# Mutating a nanobody against a Bro-N domain protein

The target is a Bro-N domain-containing protein from Pseudomonadota.

Target sequence: MATDLIPFSFDSLAVRTFADDAGEPWFCAKDVCDVLGYVNDSDAIKKHCRTKGVAKRDSPTSSGVQALSFINEGNLYRLIIKSRKPEAERFESWVCDESG

Starting nanobody, numbered sequentially along the chain: EVQLVESGGGLVQPGGSLRLSCAASGVTHSNYDVGWFRQAPGKGREFVATHAIAGNGYRTNYADSVKGRFTISRDNAGNSVYLQMNSLRAEDTAVYYCLFIDTLPPPTYDENLYWGQGTQVTVSS

Backbone model:
């Protein structure tokens, strides 16, 4: 359960991710919001995301296992496009599956 | 239904310029956030430029790697989006995709995020 997370990090960015049964990536909403400059991930999700692309998942944190919100790729793009911060330009490789 | 067609890609030498266009059909209003993303061989899709509705106007953002070289714009009707690419480099080689996101309250169906089919840009000497 807590060990299902696939770390996704390029250079200095650390966004917790996992792949669902279809291999599609899901991104920790709090981590995405921290990078993109959204103060509150719950508010950002409510304002910009589609419910279909939001999931709760028990995840390890420094405070123990907690239910965190994860967003699918579509919702990631919805947050990127609305970001007010220049840090949005640092989302070059957030997809966990890089072909190569 | 909204459909997007990109054009303007091609082969260009380093230092050259290209202008990408994204023509939208099936649009019934102009309240879309728009942007350009790209996918290089062996990499994930990354943001390039965004032009989002913000209050009484628009907010633009650019990836660090393209800032000062690329310019996003949209026409007065909001049905077309452009990416002017100057001083092109080998690392700009990618398939470029335009993105439209409907900003009006969600409809009863799930889809409000639309991608084009992509246009290839190749920068090679």
């Amino acid at each position: 359960m807590a060990t299902d997370l696939i770390p996704f990090s390029f250079d200095s960015l650390a966004v917790r991710t996992f792949a669902d049964d279809a291999g599609e990536p899901w991104f920790c909403a709090k981590d995405v919001c921290d990078v993109l400059g959204y103060v509150n991930d719950s508010d950002a999700i409510k304002k910009h995301c589609r419910t279909k692309g939001v999931a709760k998942r028990d995840s390890p944190t420094s405070s123990g296992v907690q239910a965190l919100s994860f967003i699918n790729e579509g919702n990631l793009y919805r947050l990127i496009i609305k970001s007010r911060k220049p840090e949005a330009e640092r989302f070059e490789s957030w997809v966990c599956d890089e072909s190569g | 239904e909204v459909q997007l067609v990109e054009s303007g890609g091609g082969l260009v030498q380093p230092g050259g310029s290209l202008r990408l266009s994204c023509a939208a059909s099936g649009v019934t209003h102009s309240n879309y956030d728009v942007g350009w993303f790209r996918q290089a061989p062996g990499k994930g899709r990354e943001f390039v430029a965004t032009h989002a509705i913000a209050g009484n106007g628009y907010r633009t953002n650019y990836a660090d790697s393209v800032k000062g070289r690329f310019t996003i714009s949209r026409d007065n009707a909001g049905n077309s989006v452009y990416l002017q690419m100057n001083s092109l480099r080998a690392e700009d080689t990618a398939v470029y995709y335009c993105l439209f996101i409907d900003t009006l309250p969600p409809p009863t169906y799930d889809e409000n995020l639309y991608w084009g089919q992509g246009t290839q840009v190749t920068v090679s000497s």

Nothing here was tested at the bench: the structures and all changes in binding are a model's predictions.

## Mutant 1

We begin with D to Y at position 33 in CDR1 and P to H at position 106 in CDR3. D33 lies against target I81 and forms a salt bridge with K82, while P106 rests on target R50.

Predicted binding is much weaker, and the starting design remains the incumbent. The model cannot place this mutant reliably. Tyrosine cannot keep the salt bridge, and losing proline may loosen the loop; either could be responsible.

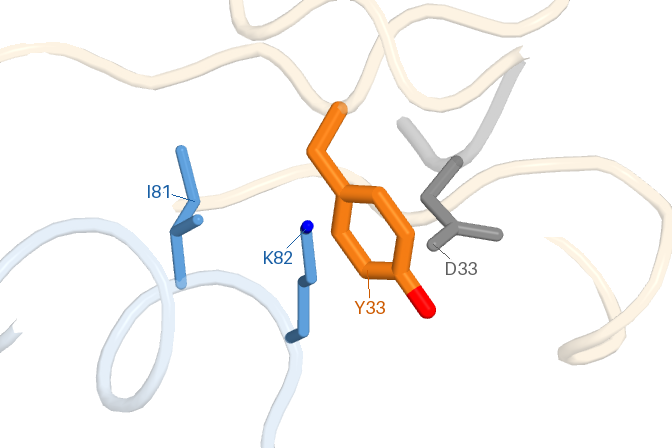
D to Y at binder position 33 beside target I81 and K82, with the old side chain gray, the new one orange and target residues blue. These views use one predicted model apiece and draw its polar contacts as dashes; the text follows the consensus of the predictions, so the two can differ.

## Mutant 2

CDR3 takes Y to E at position 109 and N to D at position 112. Y109 makes a backbone hydrogen bond to target R50; N112 touches that arginine and hydrogen-bonds to R78.

Predicted binding is improved, and both mutations are kept. The pose shifts: D112 forms salt bridges with both arginines, E109 only grazes R50, and P106 lets go of it. A carboxylate between two positive charges is the likeliest source of the gain.

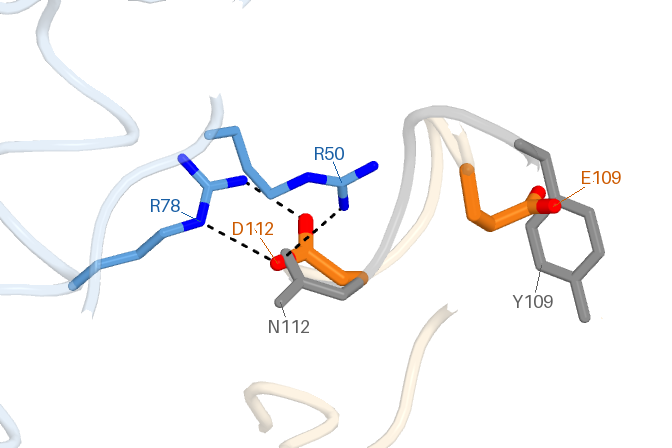
N to D at position 112 and Y to E at position 109, with target R50 and R78.

## Mutant 3

In CDR2 we have I to V at position 53 and R to Y at position 59. I53 holds target K82 through a backbone hydrogen bond. R59 bonds to the K82 backbone and lies against target R84, another positive charge.

The pair is predicted to be helpful and joins the incumbent. V53 keeps its bond, Y59 rests on R84 and bonds to the target's S83 backbone, and binder T50 gains a bond to the I81 backbone. Tyrosine probably preserves the packing without the repulsion.

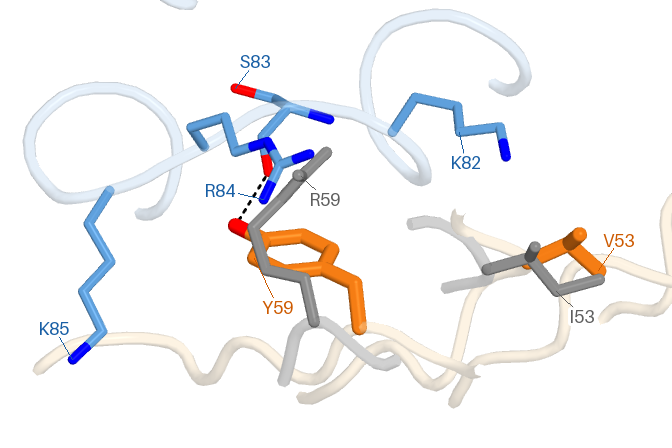
R to Y at position 59 and I to V at position 53, with target K82, S83, R84 and K85.

## Mutant 4

Next come T to Y at position 50 in CDR2 and D to V at position 112. T50 touches target I81 and bonds to its backbone; D112 bridges target R50 and R78.

By the model, this mutant is far less likely to bind, and it is dropped. No dependable pose emerges. Valine cannot pair with the arginines, and tyrosine may be too large for threonine's place.

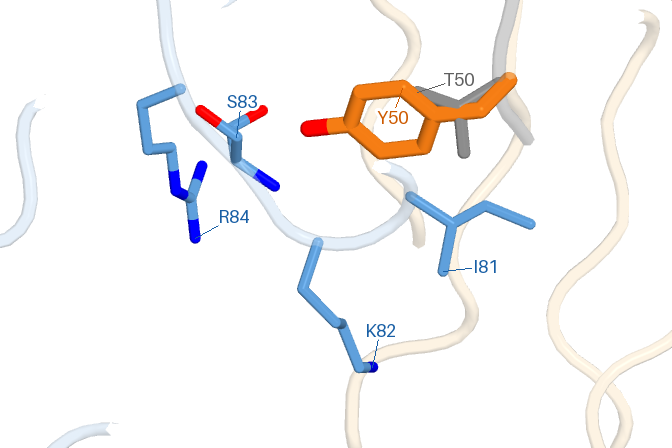
T to Y at position 50, with target I81, K82, S83 and R84.

## Mutant 5

This mutant carries V to T at position 53 and Y to K at position 59. V53 bonds through its backbone to target K82, and Y59 contacts target S83 and R84.

Predicted binding is sharply reduced, so the incumbent stays. The nanobody shifts, K59 pairs with target E87, T53 has no lasting contact, and binder T50 and L99 lose their holds on I81. The new salt bridge apparently cannot repay the disrupted interface.

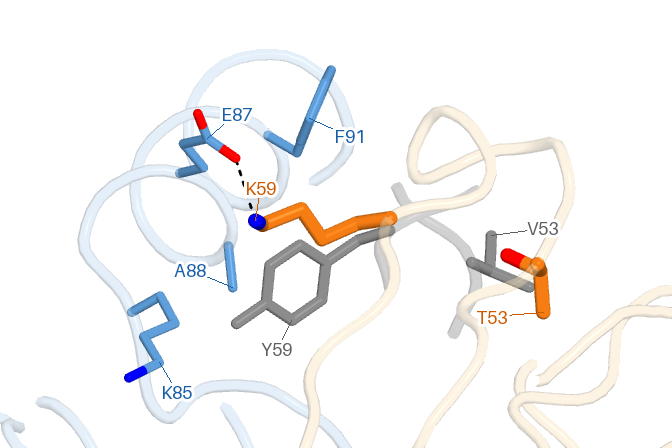
Y to K at position 59 and V to T at position 53, with target K85, E87, A88 and F91.

## Mutant 6

Here we combine G to F at position 35 in CDR1 with D to H at position 112. G35 only brushes target I81, whereas D112 engages both target arginines.

The combination is predicted to be very harmful and is discarded. In an altered pose, F35 meets target Y77 and I81, H112 disengages, and binder D33 abandons K82 for R50 and R78. Both the added bulk and the missing charge could drive this rearrangement.

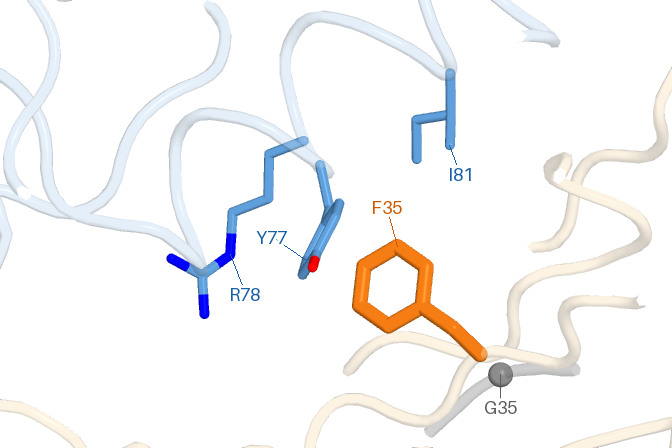
G to F at position 35, with target Y77, R78 and I81.

## Mutant 7

Two leucines enter CDR3: I to L at position 101 and D to L at position 110. I101 spans target R78 and I81, and D110 makes a backbone hydrogen bond to target K52.

Predicted binding is weaker, and neither is kept. The pose moves, L101 retains only R78, and L110 merely skims R50. Isoleucine's branching may fit better, or a greasy residue at 110 may suit these basic surroundings poorly.

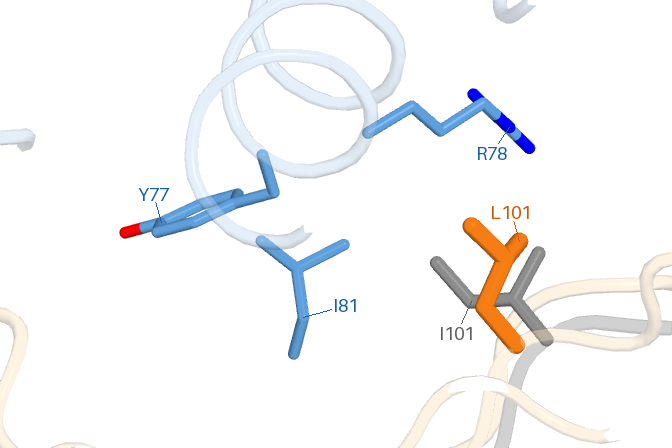
I to L at position 101, with target Y77, R78 and I81.

## Mutant 8

Now we have T to S at position 50 and L to K at position 113 in CDR3. T50 contacts target I81, and L113 covers target G74 and R78.

Predicted binding is essentially unchanged, and the incumbent stands. S50 preserves threonine's contacts. K113 preserves leucine's, presumably using its aliphatic stem, but brings positive charge near R78. Binder D102, P105 and P106 gain backbone bonds to target R50 without any net benefit.

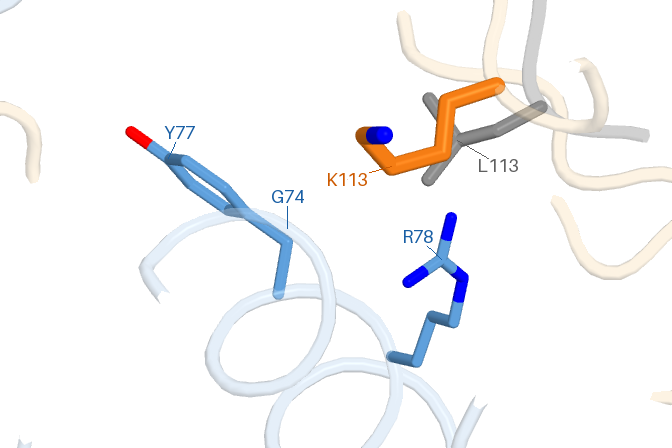
L to K at position 113, with target G74, Y77 and R78.

## Mutant 9

The mutations are Y to F at position 59 and L to I at position 113. Y59 rests on target R84 and bonds to the S83 backbone; L113 touches target G74 and R78.

Together they are predicted to be harmless, though no gain earns them a place. F59 loses the hydrogen bond but lies against K82 and R84, and I113 matches leucine's contacts. The ring at 59 seems to matter more than its hydroxyl.

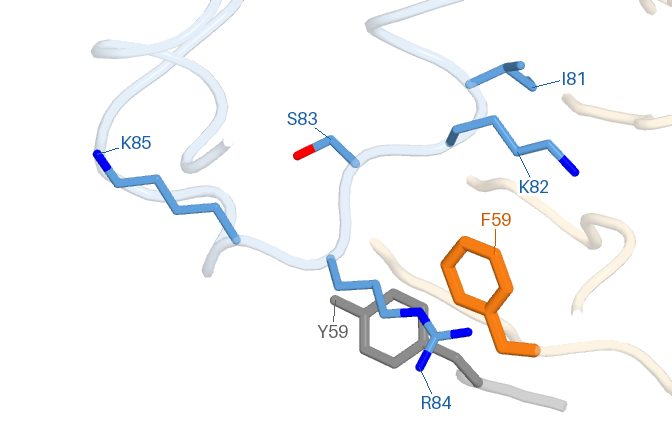
Y to F at position 59, with target I81, K82, S83, R84 and K85.

## Mutant 10

The same sites take Y to V at position 59 and L to Y at position 113, replacing the residues that cover target R84 and target G74 and R78, respectively.

The model makes this mutant less likely to bind, and it is set aside. V59 falls out of contact, Y113 trades R78 for Y77, and the nanobody shifts so that its framework meets target I6, P7 and F8. Valine may be too short, or tyrosine at 113 too bulky.

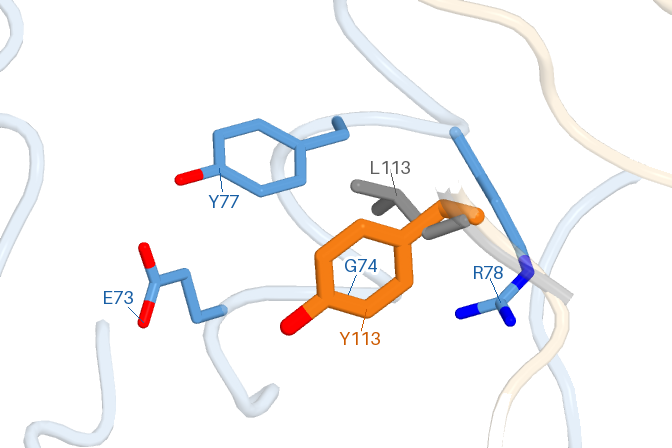
L to Y at position 113, with target E73, G74, Y77 and R78.

## Mutant 11

CDR2 receives N to S at position 56 and Y to R at position 59. N56 has no persistent target contact, while Y59 engages target S83 and R84.

Predicted binding is reduced, leaving the incumbent in place. S56 stays clear of the target. R59 again puts its charge beside R84, and binder T50 loses its bond to I81. With V53 still present, this supports tyrosine as the useful mutation in mutant 3.

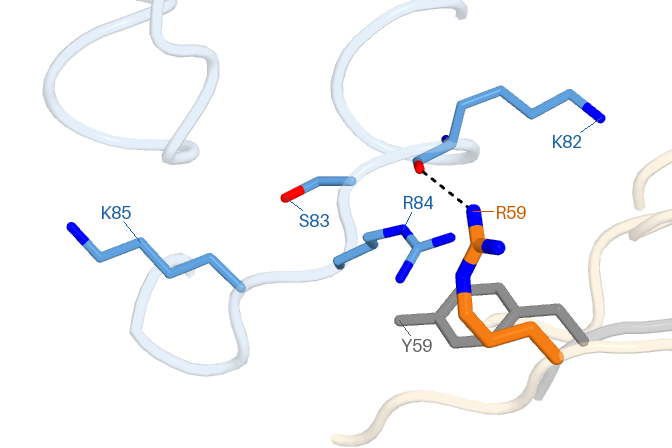
Y to R at position 59, with target K82, S83, R84 and K85.

## Mutant 12

Back in CDR3, we have E to Y at position 109 and E to G at position 111. E109 just reaches target R50, and E111 has no consistent partner.

Predicted binding is stronger, and this becomes the incumbent. Y109 recovers its backbone bond to R50, and binder D102, P105 and P106 add theirs; G111 stays out of contact. Glycine may help the loop settle, though those added bonds also appeared in mutant 8 without a gain. Glutamate at 109 evidently is dispensable, pointing to D112 as the asset in mutant 2.

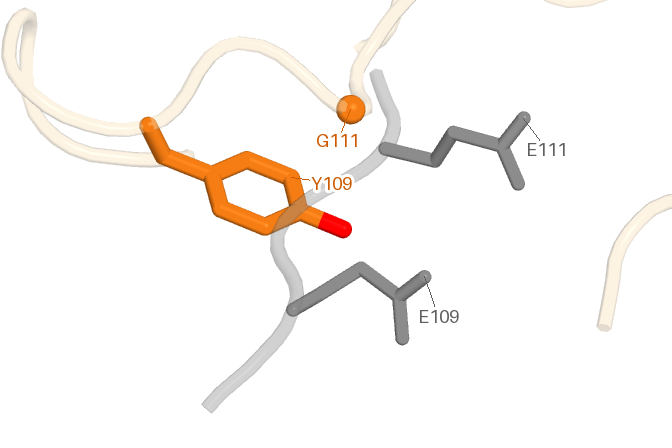
E to Y at position 109 and E to G at position 111, with no target residue near enough to draw.

## Mutant 13

CDR3 gains two acids: I to D at position 101 and T to D at position 103. I101 sits against target R78 and I81, and T103 grazes target R50.

Predicted binding is much weaker, and both are rejected. D101 does form a salt bridge with R78, and D103 with K82, but both D101 and binder D33 lose contact with I81. Charge pairing probably cannot replace the nonpolar cover over that isoleucine.

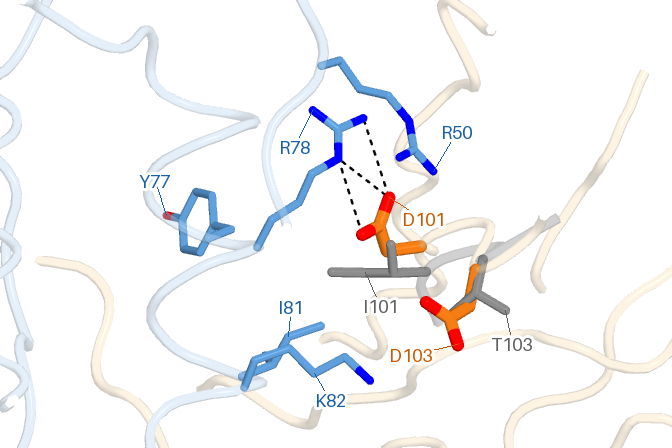
I to D at position 101 and T to D at position 103, with target R50, Y77, R78, I81 and K82.

## Mutant 14

This mutant has V to L at position 34 in CDR1 and Y to H at position 109. V34 is marginal to target I81; Y109 bonds through its backbone to target R50.

The pair is predicted to be harmful and is not retained. L34 remains marginal, but the pose shifts, H109 detaches, and binder P105 and P107 lose backbone bonds to target R50 and T51. Tyrosine may support the loop's shape, although L34 could also contribute.

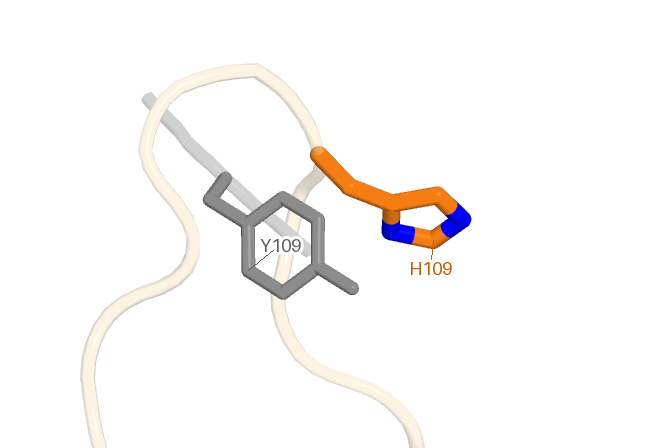
Y to H at position 109, with no target residue near enough to draw.

## Mutant 15

We next pair V to I at position 34 with D to G at position 110. V34 brushes target I81, and D110 has only glancing contacts with target R50, K52 and R78.

Predicted binding is greatly reduced; the incumbent holds. Both new residues touch the target lightly, yet the pose changes and binder D102, P105 and P106 release R50. Direct contacts explain little here. Perhaps a second glycine beside G111 leaves CDR3 too flexible.

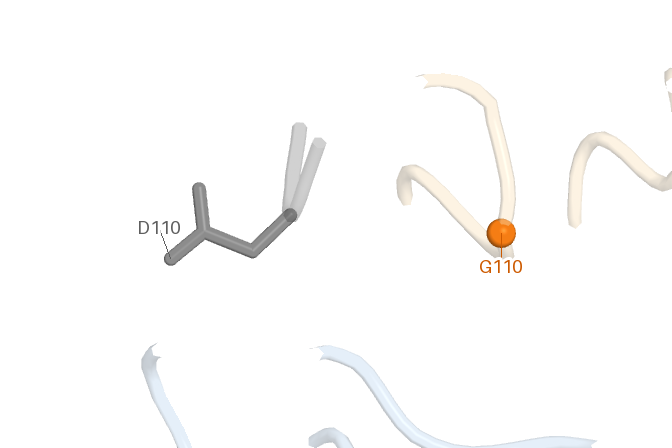
D to G at position 110, with no target residue near enough to draw.

## Mutant 16

Here the mutations are V to G at position 53 and D to S at position 112. V53 has its backbone bond to target K82, and D112 its salt bridges to target R50 and R78.

This mutant is much less likely to bind, by the model, and goes no further. G53 scarcely reaches K82, S112 offers only a hydrogen bond to R50, and several CDR3 backbone bonds disappear. Both loops appear to lose their grip, so the cost may be shared.

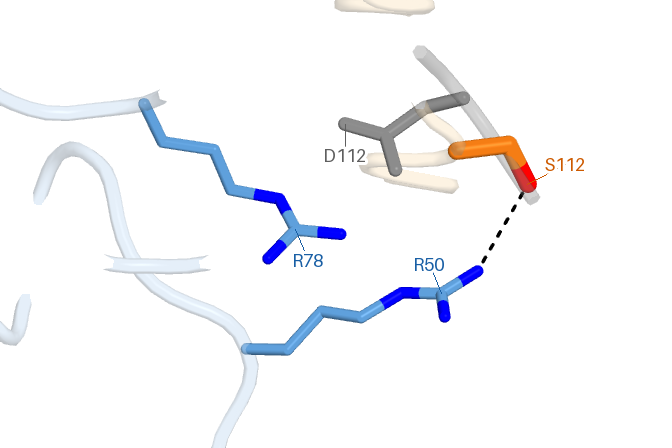
D to S at position 112, with target R50 and R78.

## Mutant 17

A to S at position 52 in CDR2 accompanies D to N at position 112. A52 lightly touches target I81 and K82, while D112 bridges the two target arginines.

Predicted binding is far weaker, so the incumbent is retained. S52 adds a bond to the I81 backbone, but N112 keeps only a hydrogen bond to R78. Asparagine nearly matches aspartate in shape, which suggests that the charge is what counts.

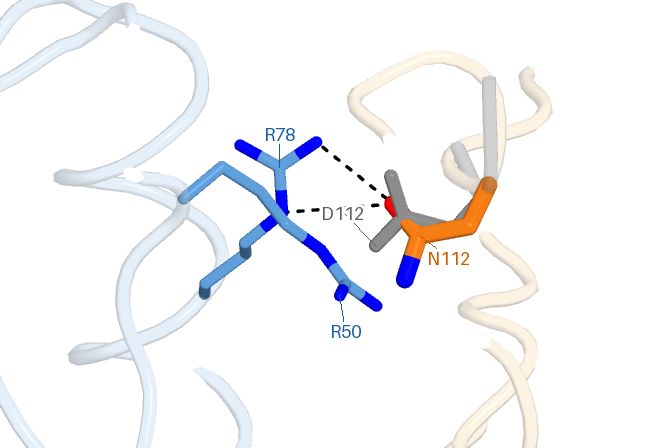
D to N at position 112, with target R50 and R78.

## Mutant 18

This mutant combines V to F at position 53 with L to K at position 113. V53 bonds to target K82, and L113 lies over target G74 and R78.

The mutations are predicted to be severely harmful and are not adopted. The model finds no trustworthy arrangement for the complex. Since K113 was tolerated in mutant 8, albeit in a different background, suspicion falls on the bulky F53.

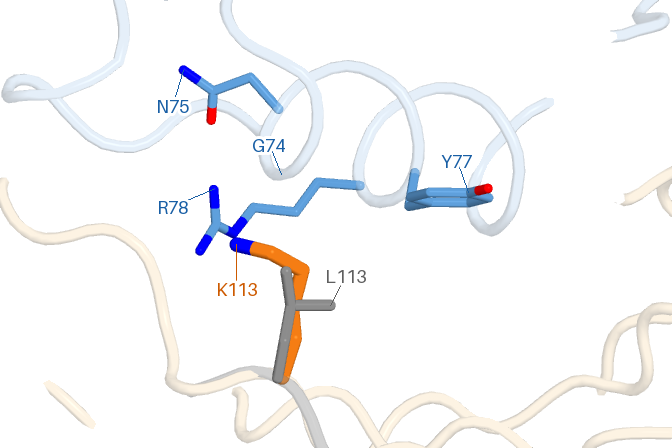
L to K at position 113, with target G74, N75, Y77 and R78.

## What this target wants

The best design is mutant 12, with much stronger predicted binding than the start and a moderately confident interface. It carries I to V at position 53, R to Y at position 59, E to G at position 111 and N to D at position 112.

Final sequence: EVQLVESGGGLVQPGGSLRLSCAASGVTHSNYDVGWFRQAPGKGREFVATHAVAGNGYYTNYADSVKGRFTISRDNAGNSVYLQMNSLRAEDTAVYYCLFIDTLPPPTYDGDLYWGQGTQVTVSS

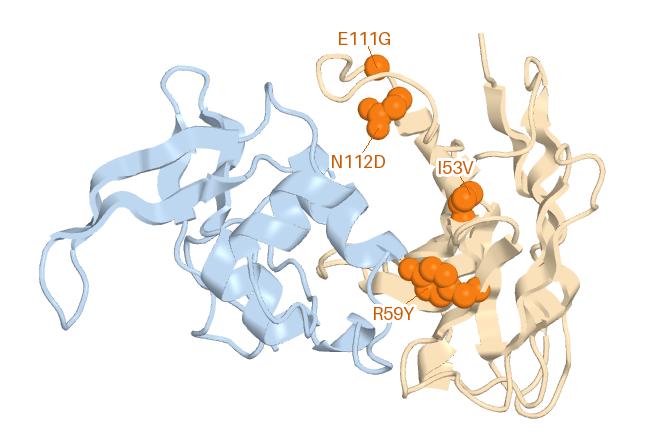
The final complex, with the target pale blue, the binder pale orange and side chains that differ from the start as orange spheres.

The predictions favor well-placed acids against this basic surface. Binder D112, between target R50 and R78, is the clearest case: every mutant replacing it fares far worse, although each carries a second mutation. Binder D33 supplies a similar partner for target K82.

The target's helix around Y77, I80 and I81 favors nonpolar cover, supplied by binder F37, F47, L99, I101 and W115. Against target R84, the model prefers an uncharged aromatic ring at binder position 59. It favors a small hydroxyl-bearing residue at 50 and a branched aliphatic one at 53, while 113 tolerates leucine, isoleucine and, in one background, lysine. Y109, D110 and G111 appear to suit a CDR3 whose backbone binds target R50 and T51.

The predictions argue against positive charge at binder position 59, large rings at 35, 50 or 53, and salt bridges gained at the expense of packing against target I81.